# Reading a Two-Helix Grip on a Restriction Endonuclease

The target is a restriction endonuclease from Paenibacillaceae, possibly a single domain of it, and the binder is a small designed protein of 64 residues.

Target sequence: MSNYGEELAYWYLRLNGFFTINNFVLHHNREGRTSDADILAVRFPYVYEEVGGRDEDWDNQLVGRFNKDKIVGLICEVKTGLDFDETKLFKEVNLSKALGRFGFTERLDRQADELSIKPSLTIDNYEIYKVLISTDPQSPRTDCLHIKLVDVQRFIKERMKKYVYRKLSDRMFFQSELLQYMIWEESMK

Starting binder: MSKAEKFAKRLLKAMKYLAEKTGNKNVLKAYKKAKRVLKKGGVTMEEVKASVKELSAALHAVLQ

In silico complex, binder last:
């Protein structure tokens, strides 16, 4: 259920200046909660952190897509398997729930319908993006941003390498056994 | 406790977590092997580093 790729995706977004929330909308299947994890994230304009949050620290393949004057909201799906069903991604009902969580209350059905066929939607001072973080998809998609899990892992490892100060790792990231291990692994080199 | 024993203890904690988090049979195998290799007297840093490499390879395969 909770899995390695989902944890990588969560920290990837955190390290790119997002406030992130996972597991906000739970949808049952026949075997319980074995489907995708949903991540919602928000990033404010000109976000800055002295350590790991300067302009050159962001992953350009993600952050370079954004209008830097807008609040960016992400609706993120994470898939770690090779044979995930692409038709189950970004269902309109889930988009509507996510838009409601971002505080959009009027025209939700219309906005969700529009977002179902587009990679992003501009609403007031927000840009809302659909993001798929996965293994390689079977075919390219034009209705969302796609980031490979291997690229996510590489970005996180490079960030840990750049800021590998052993006594700073626990304070910088709070308790995360995954990140603590990745920092510890770099400190051994 | 020696440096290698401290590192082995930390690694085994991480491998247990990652085996659970991935649910992957090869990560679990790497963890079980590391338990046999590293829970002995006289653990060396070379043994710890070898187990790290095995874990890294298994984790990389999960993402492909």
């Amino acid at each position: 259920m909770s899995n390695y790729g989902e944890e990588l995706a969560y920290w990837y977004l955190r390290l790119n200046g997002f406030f992130t929330i996972n597991n906000f909308v739970l949808h049952h299947n026949r075997e319980g909660r074995t489907s995708d994890a949903d991540i919602l994230a928000v990033r404010f304009p000109y976000v800055y952190e002295e350590v790991g949050g300067r302009d050159e620290d962001w992953d350009n393949q993600l952050v370079g897509r954004f209008n830097k004057d807008k609040i960016v909201g992400l609706i993120c799906e994470v898939k770690t398997g090779l044979d995930f069903d692409e038709t189950k991604l970004f269902k309109e009902v889930n988009l509507s729930k996510a838009l409601g969580r971002f505080g959009f209350t009027e025209r939700l059905d219309r906005q969700a319908d529009e977002l179902s066929i587009k990679p992003s939607l501009t609403i007031d001072n927000y840009e809302i993006y659909k993001v798929l973080i996965s293994t390689d998809p079977q075919s390219p998609r034009t209705d969302c941003l796609h980031i490979k899990l291997v690229d996510v892992q590489r970005f996180i490892k490079e960030r840990m390498k750049k800021y590998v100060y052993r006594k700073l790792s626990d304070r910088m990231f709070f308790q995360s056994e995954l990140l603590q291990y990745m920092i510890w692994e770099e400190s051994m080199k | 406790m020696s440096k290698a024993e401290k590192f082995a203890k930390r690694l085994l904690k991480a491998m247990k977590y990652l085996a659970e988090k991935t649910g992957n049979k090869n990560v679990l195998k790497a963890y079980k092997k590391a338990k046999r290799v590293l829970k002995k007297g006289g653990v060396t840093m070379e043994e710890v580093k070898a187990s790290v490499k095995e874990l890294s390879a298994a984790l990389h395969a999960v993402l492909q």

Everything said here about structure and binding is computed by a structural model; it is likely, but no experiment has verified it.

## The loop after helix 3, and helix 3 itself

Let's begin near the binder's C-terminus, where L63 sits in a loop against the target's Y4, L8, L149 and Q153. Suppose we make the change L63->W. Would you expect the binder's affinity to go up or down? Down, and by a large margin, according to the prediction. The model no longer finds a confident placement for W63. Perhaps the large, rigid indole is too big for a site that holds leucine. The starting design remains the current lead.

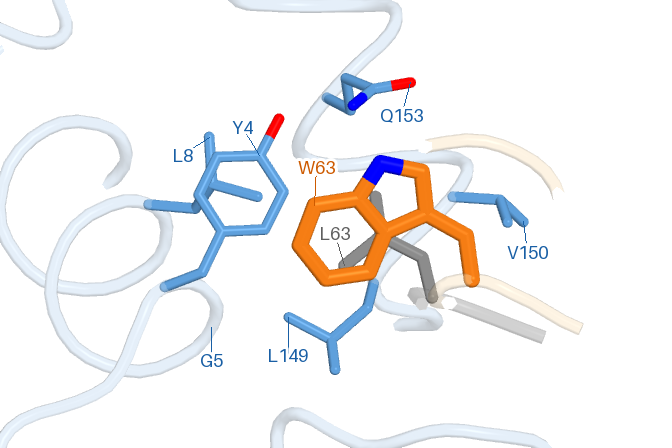
The change L63->W laid onto the earlier design's pose, with the old side chain in gray, the new one in orange and the target's Y4, L8, L149, V150 and Q153 in blue. Throughout, dashed lines are the polar contacts of just the one model drawn; some don't hold up in repeat predictions, and the text doesn't count them.

Now move to K49 on helix 3, which makes only a faint contact with the target's M188. What does K49->V do to binding? Decline, and a steep one, in the model's estimate. V49 has no reliable pose, and so slight a contact cannot explain so large a fall. The current lead stands.

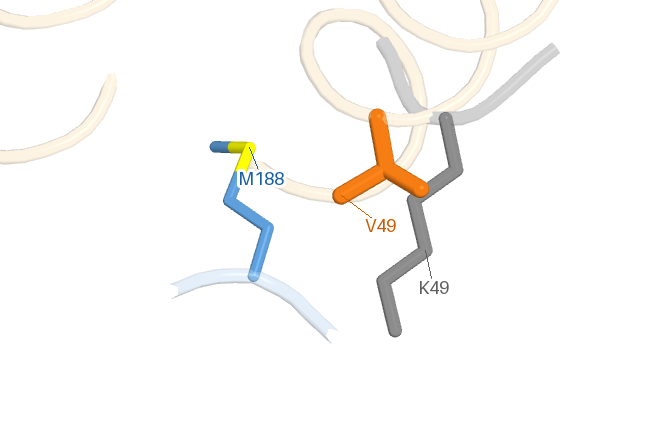
The change K49->V near the target's M188.

Back to L63, with the same four target neighbors as before. If tryptophan is one aromatic option, phenylalanine is a smaller one. Does L63->F help or harm? It harms, with a large predicted loss, and again the model cannot place the new side chain with confidence. The likely reading is that a flat ring suits this site less well than leucine's compact, branched chain. We keep the current lead.

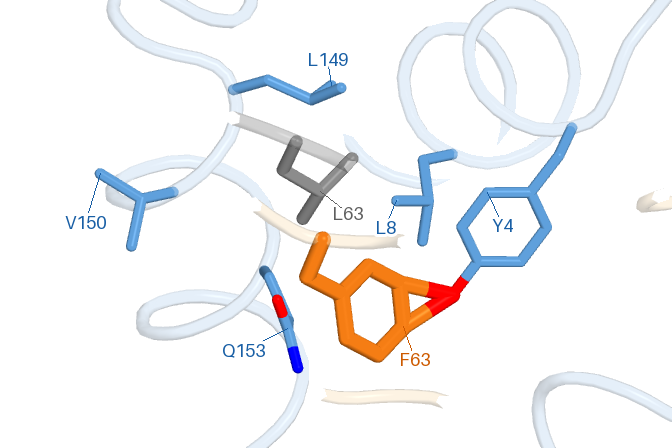
The change L63->F beside the target's Y4, L8, L149, V150 and Q153.

## Across the faces of helix 1 and helix 3

R10 lies on helix 1, resting against the target's W184. Where would you rank R10->N against the current lead? Far below it, by the model's ranking. N10 has no dependable pose. Asparagine is shorter and carries no charge, so it probably cannot replace arginine's long, positively charged reach across an aromatic side chain. The lead does not change.

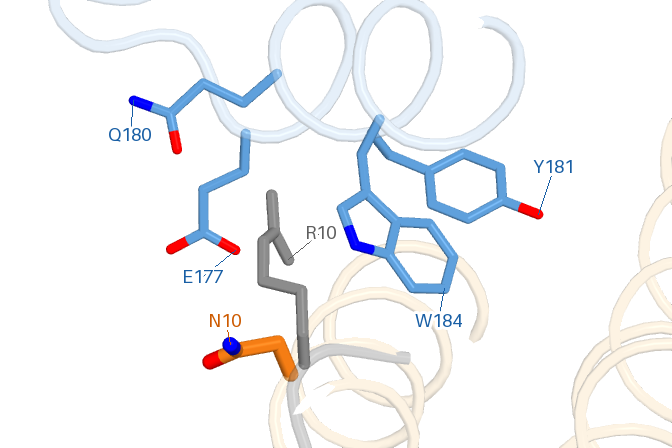
The change R10->N laid onto the earlier design's pose, with the target's E177, Q180, Y181 and W184.

On helix 3, L59 packs against the target's Y4. Take away just one carbon with L59->V: does the mutant still hold the target as well as before? No, it is predicted to hold on much less well, and the interface is no longer confidently modeled. Valine is shorter, so it may fill the space beside Y4 less completely. The current lead is kept.

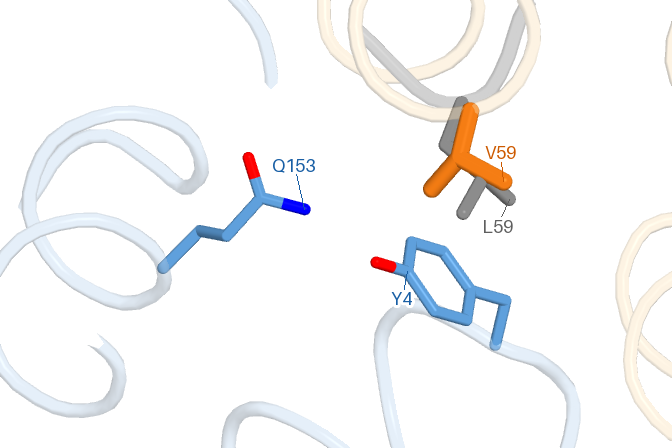
The change L59->V near the target's Y4 and Q153.

A14, on helix 1, is a small residue touching the target's Y181. With A14->I we add bulk there. Does affinity rise or fall? It falls, and far, in the prediction, with no trustworthy pose for I14. One plausible reason is size: where alanine fits, isoleucine may crowd the helix away from the target. The lead stays where it is.

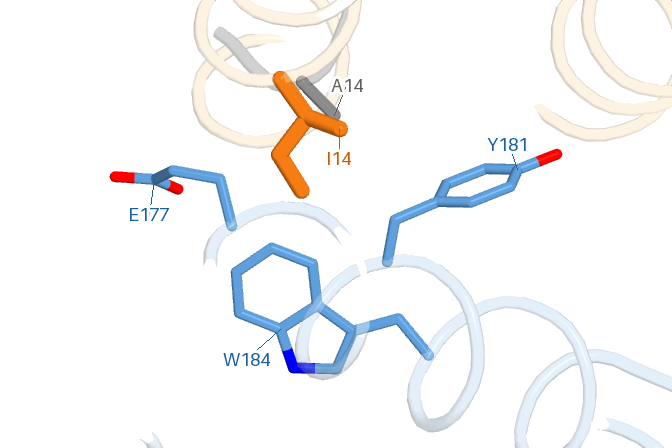
The change A14->I near the target's E177, Y181 and W184.

## Around W184 and M188

F7, near the start of helix 1, packs against the target's W184 and M188. Describe the effect of F7->M on binding. Improvement, says the model, and a plain one, so this mutant becomes the current lead. M7 still meets W184, though its own contact with M188 is gone. Elsewhere, the binder's L11 gains M188, K13 gains E177 and M15 gains Y181, while Y17 loses L178 and V52 loses W184. It seems that an aromatic ring is not needed at position 7, and a flexible aliphatic chain may let the helix settle better.

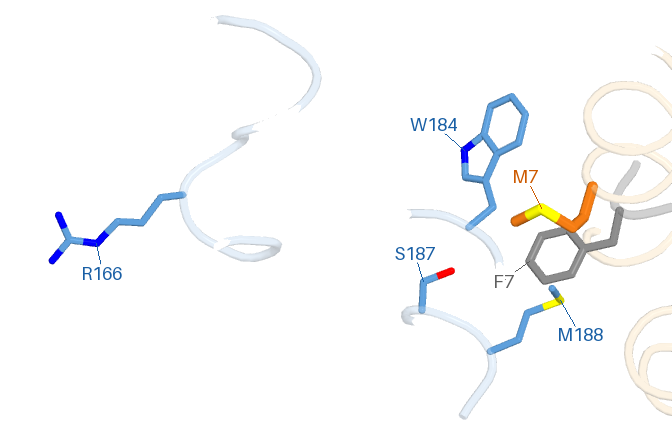
The change F7->M with the target's R166, W184, S187 and M188.

In this new lead, V52 on helix 3 packs on the target's E185 and M188, and its backbone hydrogen-bonds to Y181. Would V52->I, a single extra carbon, help or harm? It harms, and the predicted loss is large. Yet I52 touches more, not less: it keeps E185 and M188 and adds W184. What disappears is the backbone hydrogen bond, along with the contacts L11, K13 and M15 had gained in the previous mutant. The added bulk may shift the helices slightly. The current lead holds.

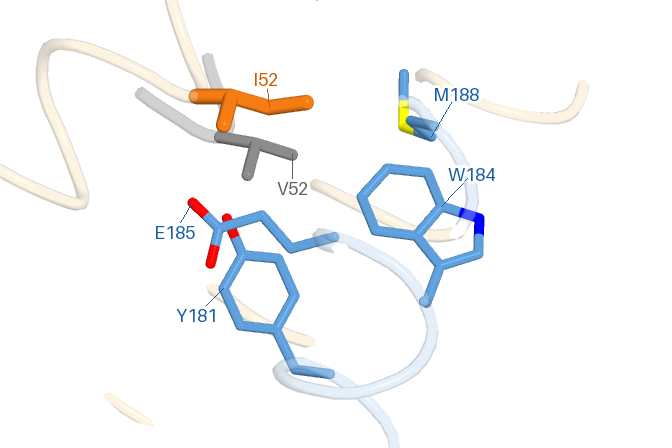
The change V52->I with the target's Y181, W184, E185 and M188.

Return to R10, still against W184. What if the side chain is greasy instead of charged? Rank R10->L against the current lead. It comes out far below, as predicted, and L10 has no confident position. Being nonpolar is evidently not enough beside W184; the missing positive charge is a reasonable suspect. The lead is unchanged.

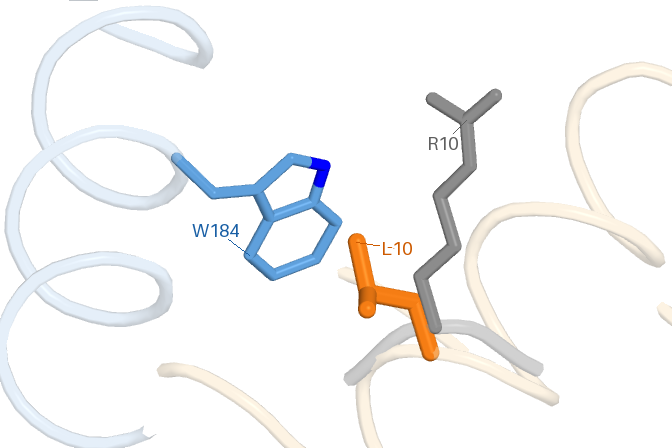
The change R10->L near the target's W184.

An aromatic residue is another way to meet tryptophan. So does R10->Y keep hold of the target as firmly as R10 does? No, the model expects a weaker hold, though the drop is plain rather than drastic. Y10 does still pack on W184, so the contact survives while the ranking slips. Tyrosine supplies a ring but no positive charge, which may be what is missed. The current lead remains.

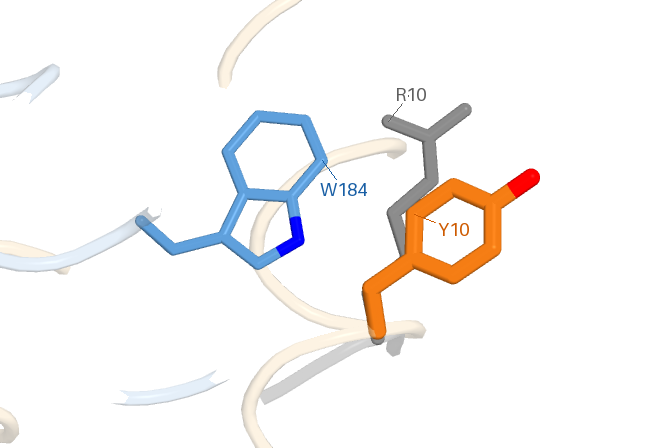
The change R10->Y near the target's W184.

Now position 7 again, where M7 of the lead touches W184. Try a branched chain, M7->I: up or down? Neither, it seems; the predicted affinity is about the same. I7 keeps the contact with W184, while the neighboring R10 loses its own. Both side chains are aliphatic and similar in size, which may be why they rank alike. With no gain, the lead stays as it was.

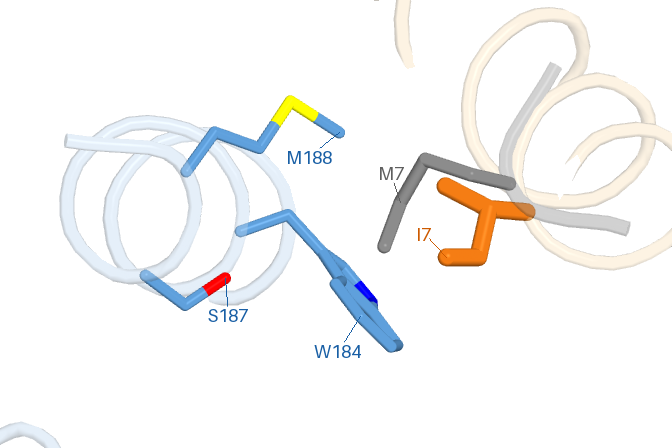
The change M7->I with the target's W184, S187 and M188.

## The polar contacts

S56 on helix 3 hydrogen-bonds to the target's Y181 and E185. Replace it with a side chain of similar size but no hydroxyl, S56->V. A verdict on the consequence? Decline, and the model predicts a severe one, with V56 left without a reliable pose. Valine's side chain cannot form hydrogen bonds, so the polar partners are probably left unsatisfied. The current lead carries on.

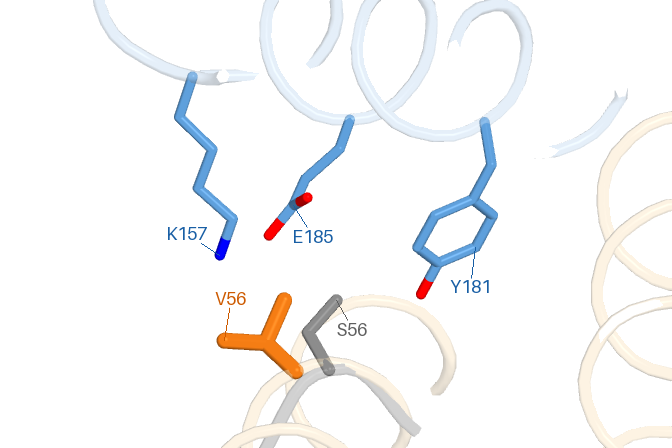
The change S56->V laid onto the earlier design's pose, with the target's K157, Y181 and E185.

K13, on helix 1, forms a salt bridge with the target's E177. Does reversing its charge, K13->E, help or harm? It harms, greatly, by the model's reckoning, and no confident arrangement emerges. Two negative charges facing each other should repel, where lysine and glutamate attract. The lead is untouched.

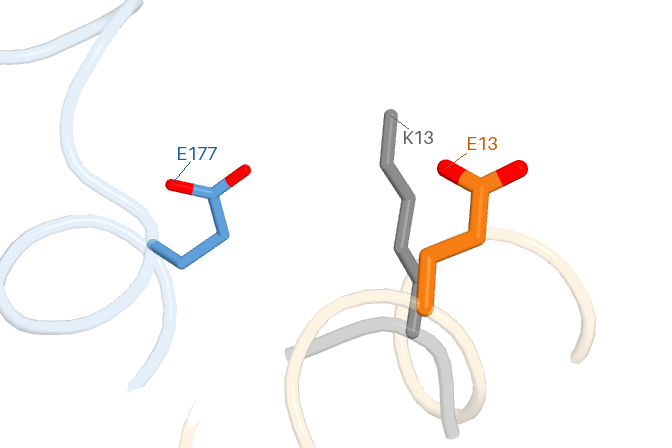
The change K13->E near the target's E177.

## From Y181 to the far loop

L55 on helix 3 packs against the target's Y181. How should L55->F rank against the current lead? Above it, plainly, in the prediction, and so it becomes the current lead. F55 still packs on Y181. Around it, S56 now packs on E185 and H60 hydrogen-bonds to E185, while K13 loses its packing on E177, H60 loses V150 and L63 loses Y4. A broader aromatic surface against the tyrosine ring is a sensible guess at the cause.

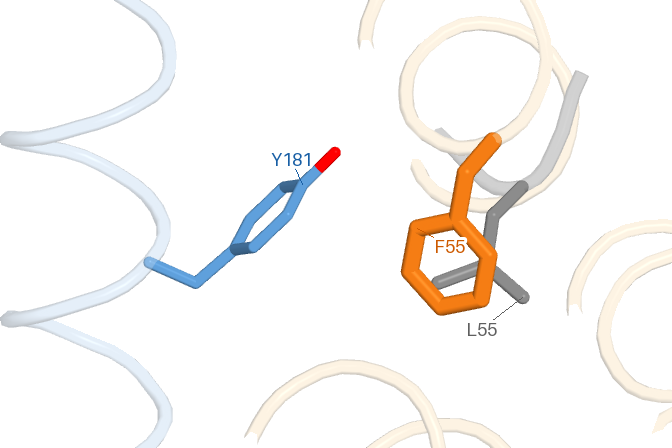
The change L55->F near the target's Y181.

M7 in this lead touches both W184 and M188. Does M7->L hold the target as well as before? Yes, just as well, the model suggests, but no better. L7 keeps both contacts, consistent with position 7 accepting any aliphatic chain of about this size. The current lead stays.

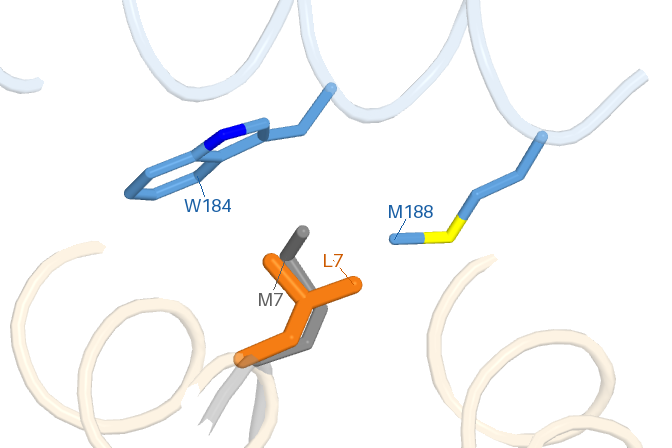
The change M7->L with the target's W184 and M188.

L63 now packs on the target's L149, V150 and Q153, no longer on Y4. Does the altered surrounding make room for L63->W, or does affinity go down? Down, and steeply, in the prediction, with W63 again lacking a confident pose. The site still appears to be too tight for the large ring. The lead is kept.

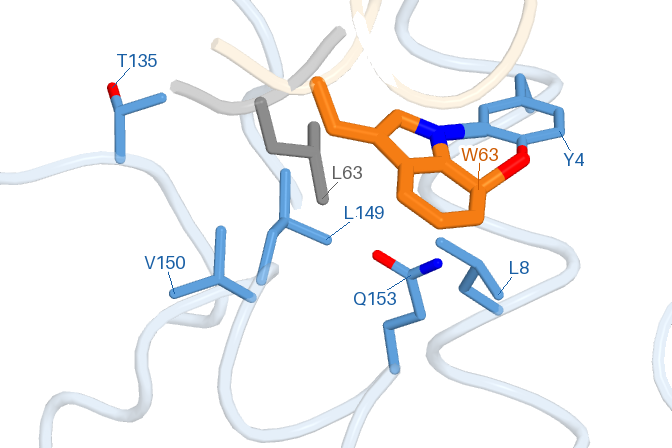
The change L63->W with the target's Y4, L8, T135, L149, V150 and Q153.

The overall best is therefore the starting design with F7->M and L55->F, predicted to rank far above where it began.

Final binder: MSKAEKMAKRLLKAMKYLAEKTGNKNVLKAYKKAKRVLKKGGVTMEEVKASVKEFSAALHAVLQ

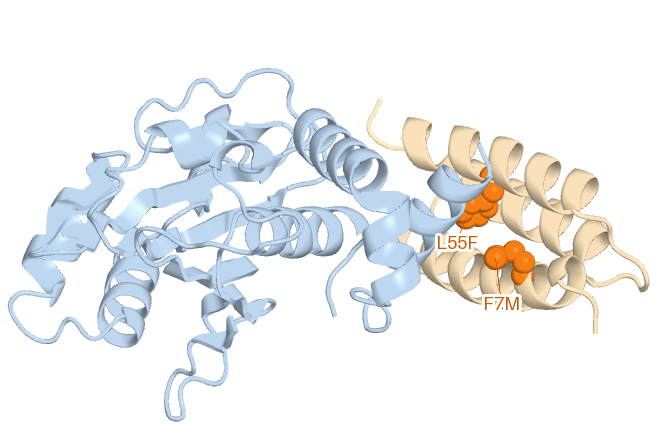
The whole final complex, target in pale blue and binder in pale orange, with the side chains that differ from the start shown as orange spheres.

## What this target wants from a binder

The predictions favor two helices that grip the target's Y181, W184, E185 and M188, with a loop reaching L149, V150 and Q153.

At position 7, facing W184 and M188, they favor an aliphatic side chain; methionine, isoleucine and leucine rank alike, and phenylalanine ranks lower. At position 10, also beside W184, they favor arginine. Asparagine, leucine and tyrosine all fall short, tyrosine least, and all three lack the positive charge. Position 13 wants a positive charge to pair with E177, and a negative one there is best avoided.

Against Y181, the model prefers a small residue at 14 and an aromatic one at 55, where phenylalanine outranks leucine. S56 should keep its ability to hydrogen-bond with Y181 and E185.

Fit appears to matter as much as chemistry. Leucine is favored over valine at 59, valine over isoleucine at 52, and leucine over either large aromatic residue tried at 63. The isoleucine at 52 also carries a warning: gaining a contact does not guarantee a better ranking. Lysine is favored over valine at 49, though the contacts do not say why.

Other contacts, such as Y17 and K21 with the target's E7, belong to the modeled interface but were never varied, so their importance remains an open question.